Designing a minibinder against a Paenibacillus CdiI immunity protein

A phenylalanine on a loop marks this site, near an exposed strand and a helix bearing acidic side chains. The target was a CdiI immunity protein domain-containing protein from Paenibacillus, and the binder had 94 residues. No binding was measured for this account; every structure and outcome is a prediction.

Target sequence: MFREFSHEDRVIFEVKAEDYNYEQIIQAIDYICPDEYSEAEITSYYECLNFTKDQIEVNFSHVFGSPELYQFELFPYGSHSVENLSQLRVWLQVMEQYLKQLK

Starting binder sequence: MLRIRRIDDRTVRIYNADGEALVEVMRRDNGRWLMRAANIRALLETLPVHKLALRRPRLFIRDADTGEVRAAIDLLPNPDAYTDVDGDVFEVIQ

This is the structural model for those sequences.
């Protein structure tokens, strides 16, 4: 479901928006029980939401475009430890299981 | 000019001058504030010069290029608390 790729020193996990709507993704984020939503932003090009879980901050972005995308990435952008990346992968796997049950 | 309407004690909507809804900010049942795009096409046409940032319980409208805060409004139940630096960014409507 989420495709992992690297760009420079960033690791990004993405899925096309055609599979799930924004509300379903938000429900999946809530399902993994983040500690808080820290910040949200909307521009003409994207909307995003940062959340924190276990002292790890994650950026969720909804990119308006062709293709329209949902992306997850550790925040702040850039290089992160193997341990923190592994934790994000685990959370995304749990979210994938949740999202598949909605179909 | 953006127009901001408090729909109820948990929901604020932001409209463009033509009355199209752009953004909705709502307090969900779990107590978290969520901001979402209501109309992506209208956003593309309206917001190239602004960006909206939610740092609860306050919504900020910033210049898209400089990041300068141009206006802010509290989302708390006391609706009179807002700032618009030059009075030209948004209008609160019923």
């Amino acid at each position: 479901m989420f495709r992992e790729f690297s760009h420079e020193d960033r690791v990004i996990f993405e899925v096309k928006a055609e599979d799930y709507n924004y509300e379903q993704i938000i429900q999946a984020i809530d399902y993994i029980c983040p500690d808080e939503y820290s910040e949200a932003e909307i521009t003409s090009y994207y909307e995003c939401l940062n959340f924190t879980k276990d002292q790890i901050e994650v950026n969720f972005s909804h990119v308006f475009g062709s293709p329209e995308l949902y992306q997850f990435e550790l925040f702040p952008y850039g290089s992160h430890s193997v341990e923190n990346l592994s934790q994000l992968r685990v959370w995304l796997q749990v979210m994938e299981q949740y999202l598949k049950q909605l179909k | 000019m953006l127009r901001i309407r408090r729909i109820d004690d948990r929901t604020v909507r932001i409209y463009n001058a033509d009355g199209e809804a752009l953004v909705e900010v709502m307090r969900r049942d779990n107590g978290r504030w969520l901001m979402r795009a209501a109309n992506i096409r209208a956003l593309l046409e309206t917001l190239p010069v602004h960006k909206l940032a939610l740092r609860r319980p306050r919504l900020f409208i910033r210049d898209a290029d400089t990041g300068e805060v141009r206006a802010a409004i509290d989302l708390l139940p006391n609706p009179d608390a807002y700032t618009d630096v030059d009075g030209d960014v948004f209008e609160v409507i019923q």

In the starting model, the binder's first helix met that phenylalanine, target Phe64. Its fifth strand made backbone hydrogen bonds with target Ala40 and Ile42, and two of its arginines reached target Asp30. All edits were to the binder, and each variant was compared with the parent, the best design up to that point.

The first variant, I40V, shortened a helix residue that rested against target Phe64. Predicted affinity was essentially unchanged, and the edit was not kept. Valine still reached the ring, suggesting that either branched hydrocarbon could serve, although binder Lys51 lost some packing with target Glu41.

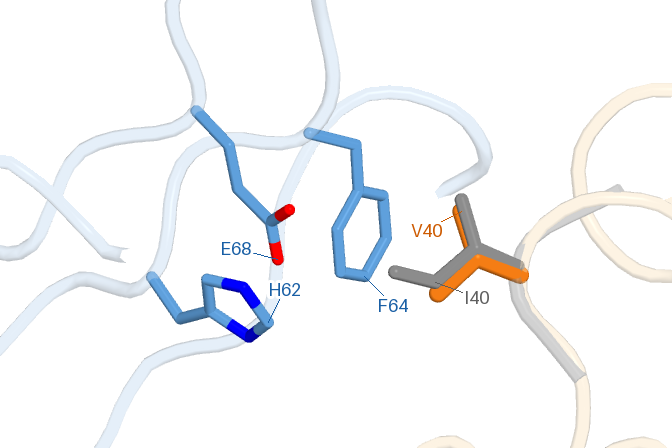
I40V near target His62, Phe64 and Glu68, with the old side chain gray, the new one orange and target residues blue. Here and below, any dashes link polar atoms that lie close in one sampled model; the description keeps to bonds found in a majority of the models.

Next came V23L, I40M and L52R. Binder Val23 had touched target Ile42, Ile40 had touched target Phe64, and Leu52 had paired its backbone with target Ile42. The variant scored far below the parent and could not be placed reliably. Longer side chains may have crowded this hydrophobic patch, but no single edit could be blamed.

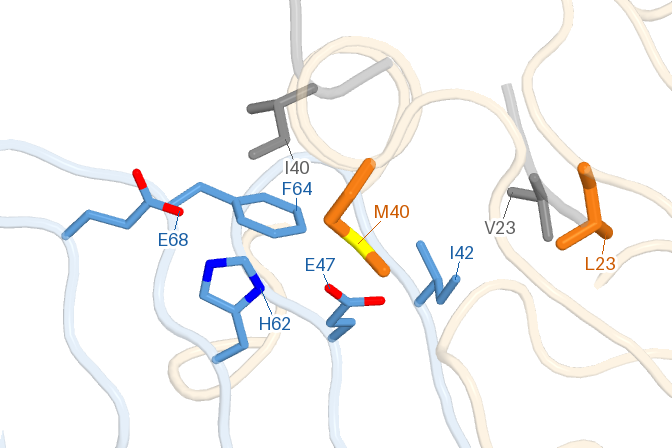
I40M and V23L overlaid on the parent's pose, near target Ile42 and Phe64.

L44Q replaced a helix leucine that lay against target Ser44. The calculation favored it, and it became the parent. Glutamine now touched target Phe64, while binder Arg55 lost its salt bridge to target Glu39. A large hydrophobic side chain may have been a poor neighbor for the polar serine.

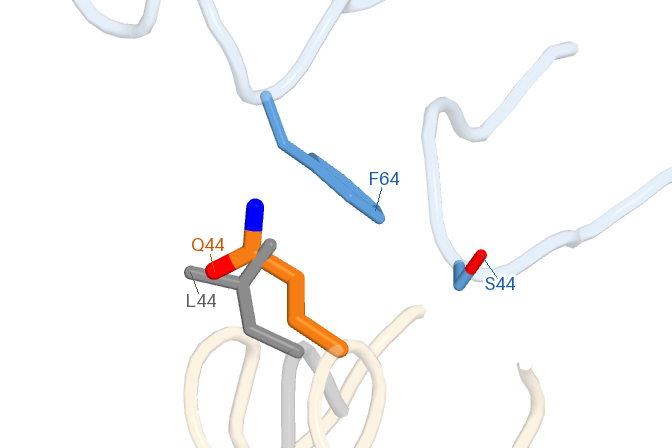
L44Q beside target Ser44 and Phe64.

L34I, L54I and R58I were then combined. Binder Leu34 had contacted target Tyr22 and Ile26, Leu54 had bonded to the backbone of target Ala40, and Arg58 had no lasting partner. The variant scored level with the parent, which was retained. Ile34 only grazed target Tyr22 and Leu49, while Ile54 kept the backbone bond and added packing with Ala40. Binder Arg32 shifted from target Pro34 and Tyr37 to Cys33, Asp35 and Glu36. Gains and losses perhaps cancelled.

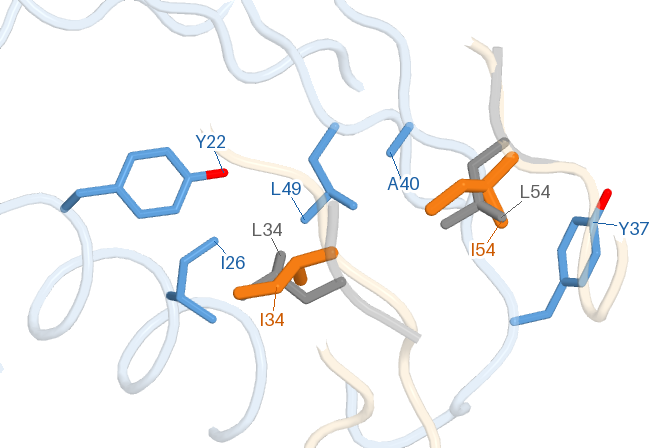
L34I and L54I with target Tyr22, Ile26, Tyr37, Ala40 and Leu49.

Another variant carried R28Y, R32Q and A53K. Both binder arginines had formed salt bridges with target Asp30 and contacted target Tyr37, while Ala53 had brushed the target strand. Predicted affinity was far lower, with no dependable binding geometry. Neither tyrosine nor glutamine carries a positive charge, so losing the pairing with Asp30 was a plausible cause.

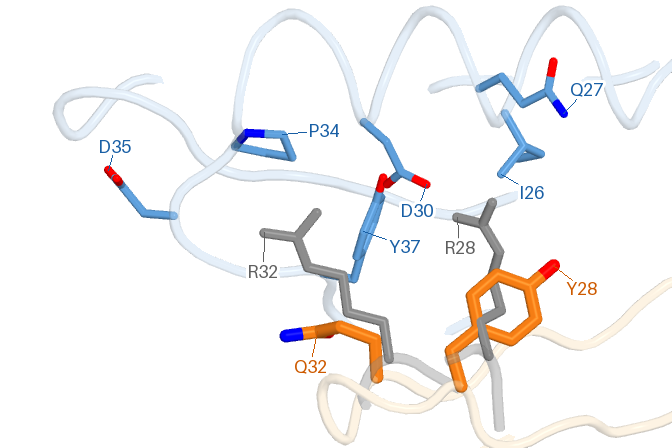
R32Q and R28Y around target Asp30, Pro34 and Tyr37.

R28K, L43E and K51I followed. Binder Arg28 had bridged to target Asp30, Leu43 had covered target Ile42 and Phe64, and Lys51 had paired with target Glu41. The set was strongly disfavored by the calculation, and its position on the target was uncertain. Putting a carboxylate against hydrophobic residues, while removing a glutamate's partner, probably suited this acidic target poorly.

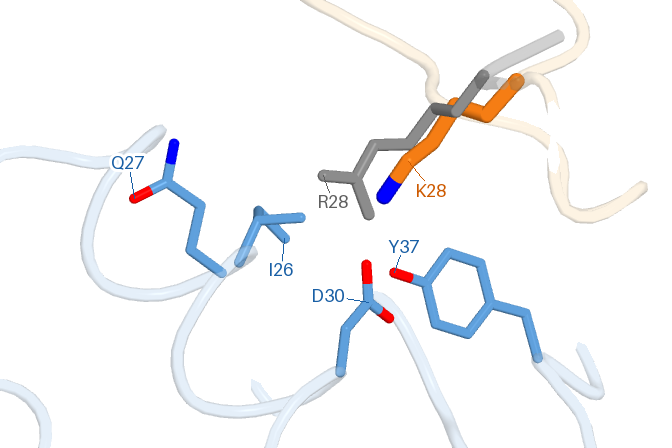
R28K overlaid on the parent's pose, near target Asp30 and Tyr37.

L34I returned with R41P and P79R. Binder Leu34 had leaned on target Tyr22 and Ile26; neither Arg41, in the helix, nor Pro79, in a strand, had a steady target contact. This variant outperformed the parent in silico, and all three edits were carried forward. Ile34 now lay against target Tyr37, while the other two still had no steady partner. They may have acted through the binder's fold, but the contacts did not establish the source of the gain.

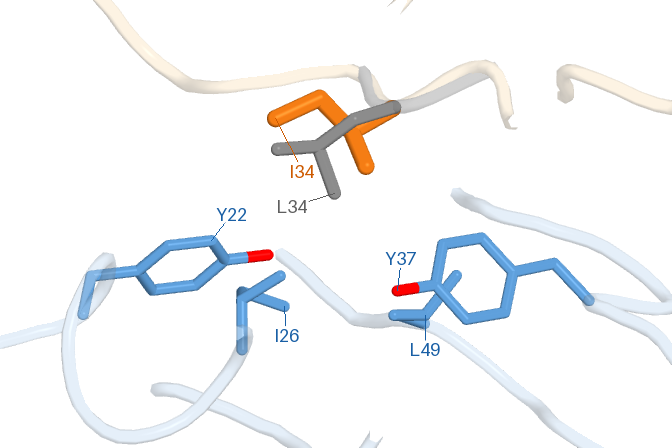
L34I among target Tyr22, Ile26, Tyr37 and Leu49.

The next edits were R36F, L47R and L52R. Binder Arg36 had touched target Tyr22 and bridged to target Glu47, Leu47 had skimmed target Ile42 and Ser44, and Leu52 had paired with the target strand. Together they were predicted to impair binding severely, leaving no trustworthy complex. The missing salt bridge or the new charges near Ile42 might have been responsible.

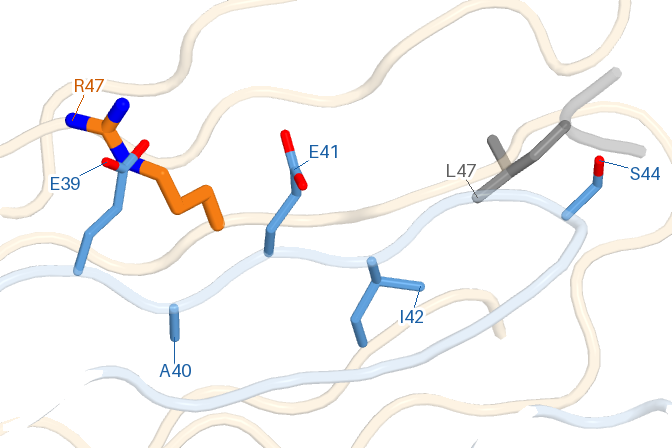
L47R overlaid on the parent's pose, near target Ile42 and Ser44.

M35I, A53N and L54Y changed residues facing the target strand. Binder Met35 had spanned target Ala40, Glu41 and Ile42, Ala53 had made glancing contacts, and Leu54 had bonded to the Ala40 backbone. The result scored far below the parent. Tyr54 kept that bond and Asn53 added another, but Ile35 no longer reached Glu41, and binder Ala37 left target Phe64. Poorer packing may have outweighed the extra hydrogen bond.

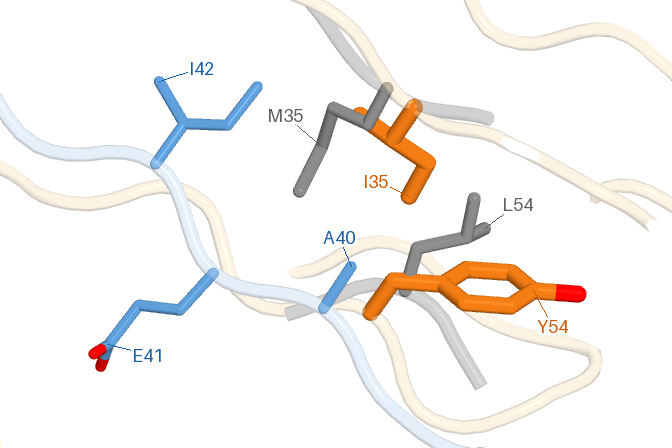
M35I and L54Y along target Ala40, Glu41 and Ile42.

M35L changed only the methionine lying across those three target residues. It underperformed in silico. Leucine touched all three, while a salt bridge to target Glu23 passed from binder Arg28 to Arg36. The similar contacts explained little, though a flexible, unbranched side chain may fit this surface better than a branched one.

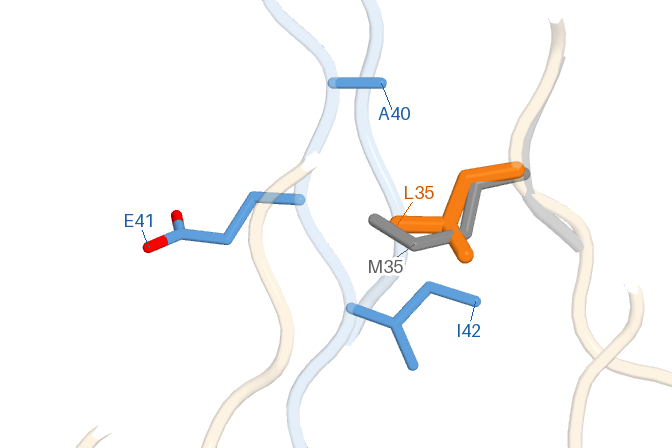
M35L over target Ala40, Glu41 and Ile42.

D80L altered a strand aspartate with no persistent target contact. Predicted affinity was lower. Leucine found no partner either, so the interface offered no explanation; an effect on the binder's fold or overall charge was possible.

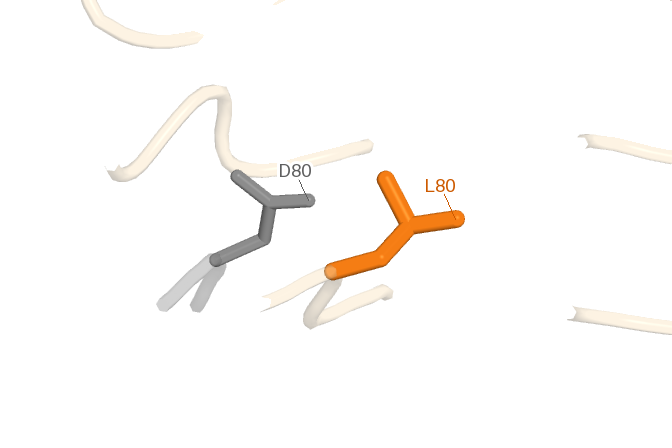
D80L, with no target residue close enough to be drawn.

R28K, R32T and I34A were tried together. Binder Arg28 had bridged to target Glu23 and Asp30, Arg32 had engaged target Asp30, Pro34 and Tyr37, and Ile34 had also touched Tyr37. The calculation heavily disfavored the variant. None of the replacements held a steady contact, and binder Asn30 lost its hydrogen bond to Asp30. Lysine's failure to stay engaged suggested that charge alone was insufficient here, although its neighbors had changed too.

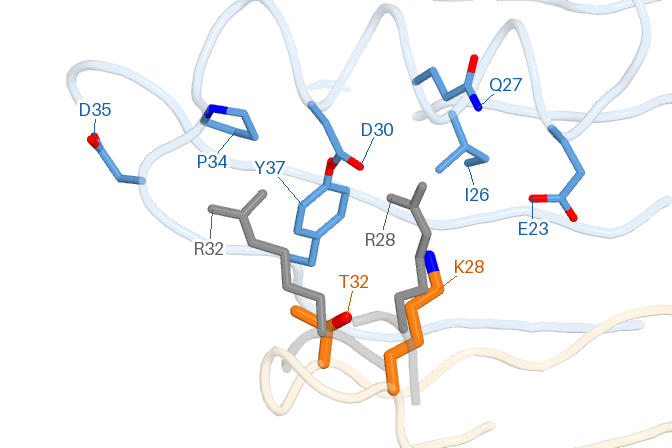
R32T and R28K near target Glu23, Asp30 and Tyr37.

Then came I40W, P48Q and R55L. Binder Ile40 had sat against target Phe64, while Pro48 and Arg55 had only grazed target Ser44 and Ser38, respectively. The variant badly underperformed in silico, and its docking was unresolved. Tryptophan may have been too bulky where isoleucine and valine had fitted, though the other edits could have contributed.

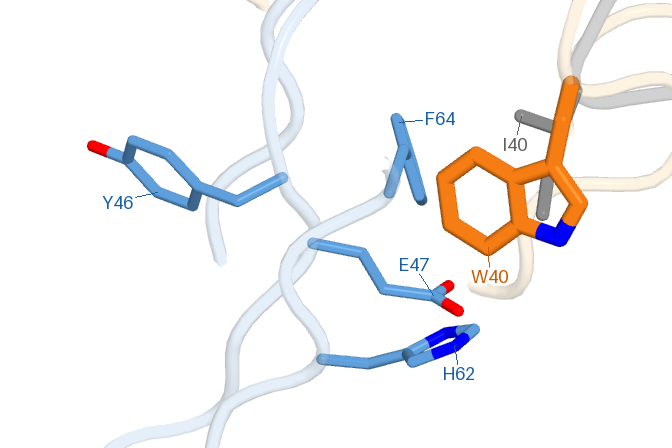
I40W overlaid on the parent's pose, near target Tyr46, His62 and Phe64.

A37M, L52F and R55P involved two binder strands. Ala37 had touched target Phe64 and hydrogen-bonded through its backbone to target Glu47, Leu52 had paired with target Ile42, and Arg55 had brushed target Ser38. Predicted affinity was much lower, and no convincing arrangement emerged. Larger side chains may have prevented close backbone approach, and proline may have distorted the pairing strand.

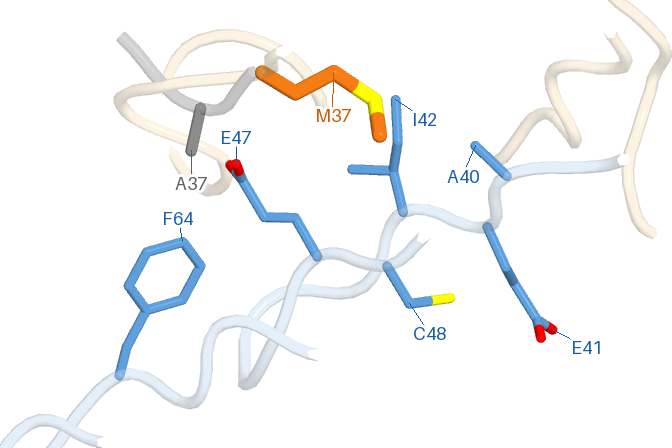
A37M near target Ile42, Glu47 and Phe64.

R32Y, M35W and R36Y introduced three aromatic residues. The binder arginines had paired with target Asp30 and Glu47, respectively, and Met35 had covered the target strand. This combination scored far below the parent and could not be docked with confidence. The rings probably could not replace two salt bridges, and tryptophan may have overfilled the methionine's space.

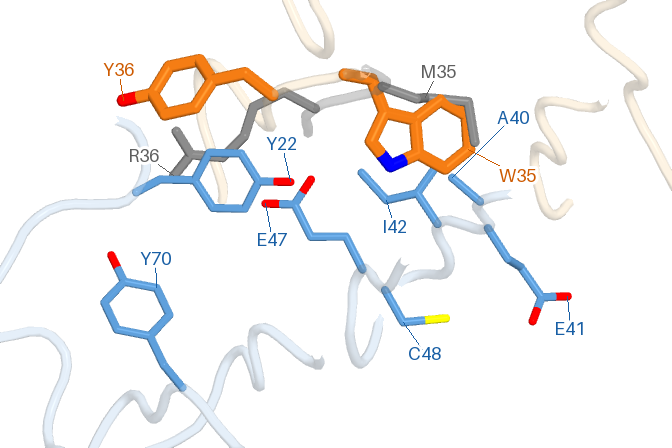
M35W and R36Y near target Tyr22, Ile42 and Glu47.

L43Y replaced a helix leucine nestled against target Ile42 and Ser44. This single edit was predicted to impair binding greatly. Tyrosine hydrogen-bonded to the Ile42 backbone and touched target Thr43, and binder Pro48 and Arg56 also gained hydrogen bonds. However, binder Ala37 lost contact with target Phe64. The larger ring may have wedged the surfaces apart, at a cost the new bonds did not repay.

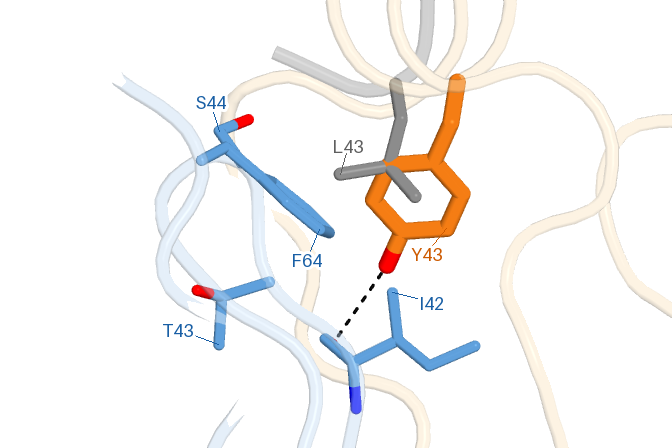
L43Y beside target Ile42, Thr43, Ser44 and Phe64.

Q44A trimmed the glutamine that touched target Phe64 and hydrogen-bonded to the backbone of target Ser44. The calculation showed no clear preference, and the parent kept glutamine. Alanine only skimmed Ser44, where binder Leu47 took over packing from Leu43. The earlier gain at this position may therefore have owed more to removing leucine than to glutamine's own contacts.

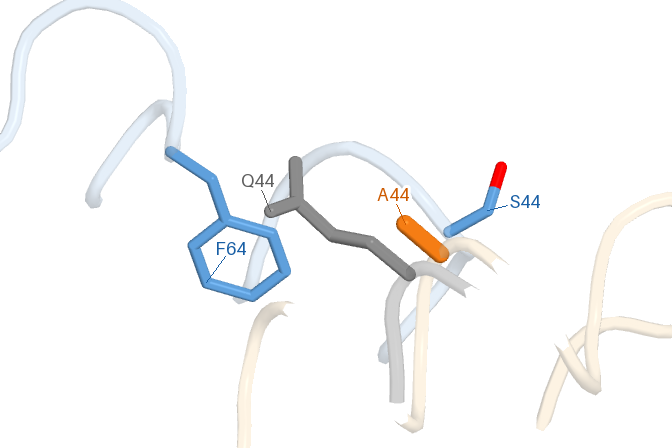
Q44A beside target Ser44 and Phe64.

I40M and L52R reappeared with A53N. Binder Ile40 had contacted target Phe64, Leu52 had bonded to the target Ile42 backbone, and Ala53 had lightly touched the same strand. The variant was strongly disfavored by the calculation, with no reliable placement. Every variant containing L52R shared this problem, suggesting that the side chain mattered despite the backbone contact, but that edit was never tested alone.

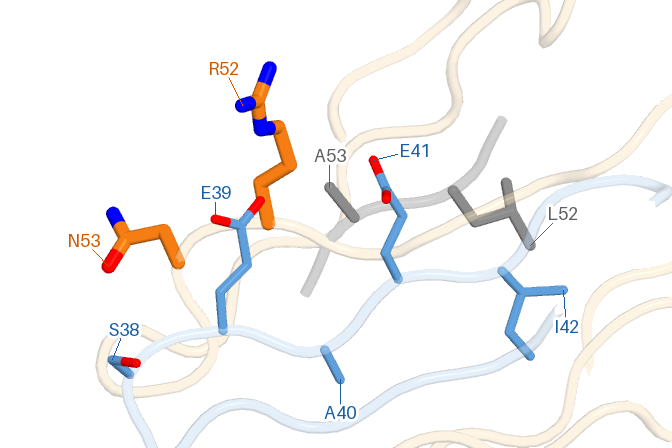
L52R and A53N overlaid on the parent's pose, along target Ser38 to Ile42.

K51R, L54S and R55F all lay in the binder's pairing strand. Lys51 had engaged target Glu41 and Thr43, Leu54 had bonded to the target Ala40 backbone, and Arg55 had grazed target Ser38. Predicted affinity was far lower. Arg51 and Ser54 preserved their predecessors' contacts, and Phe55 met target Glu39, but binder Arg32 lost target Asp30 and Leu43 lost target Ser44. Altering the strand may have shifted the wider interface.

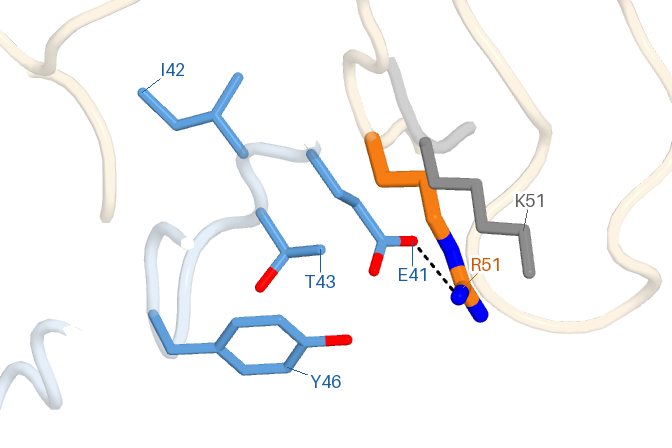
K51R beside target Glu41, Ile42, Thr43 and Tyr46.

The best design carried L34I, R41P, L44Q and P79R. It scored far above the starting binder, and its interface was modelled with confidence.

Final binder sequence: MLRIRRIDDRTVRIYNADGEALVEVMRRDNGRWIMRAANIPALQETLPVHKLALRRPRLFIRDADTGEVRAAIDLLPNRDAYTDVDGDVFEVIQ

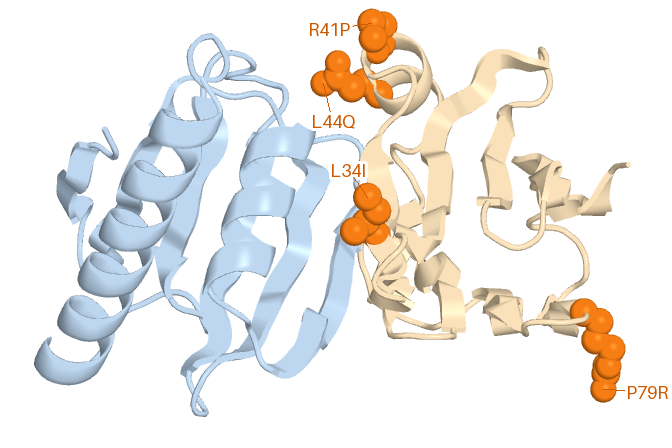
The final complex, with the target pale blue, the binder pale orange and side chains differing from the start as orange spheres.

The predictions favor a binder that pairs with the target strand and surrounds it with closely fitting hydrophobic side chains. Binder Leu52 and Leu54 supplied backbone bonds to target Ile42 and Ala40, while Val23, Met35 and Leu43 covered Ile42. Single edits supported methionine over leucine at binder position 35, and leucine over tyrosine at 43. Near target Phe64, the models favor small Ala37, isoleucine or valine at 40, and glutamine or alanine at 44.

Around that core, the predictions favor positive partners for the target's acids: binder Arg28 for Glu23 and Asp30, Arg32 for Asp30, Arg36 for Glu47, and Lys51 for Glu41. Binder Asn30 added a hydrogen bond to Asp30, and Ile34 rested on target Tyr37. On evidence drawn mostly from combined edits, the calculations argue against removing those arginines, placing charges or bulky rings in the hydrophobic core, or trading close packing for extra hydrogen bonds.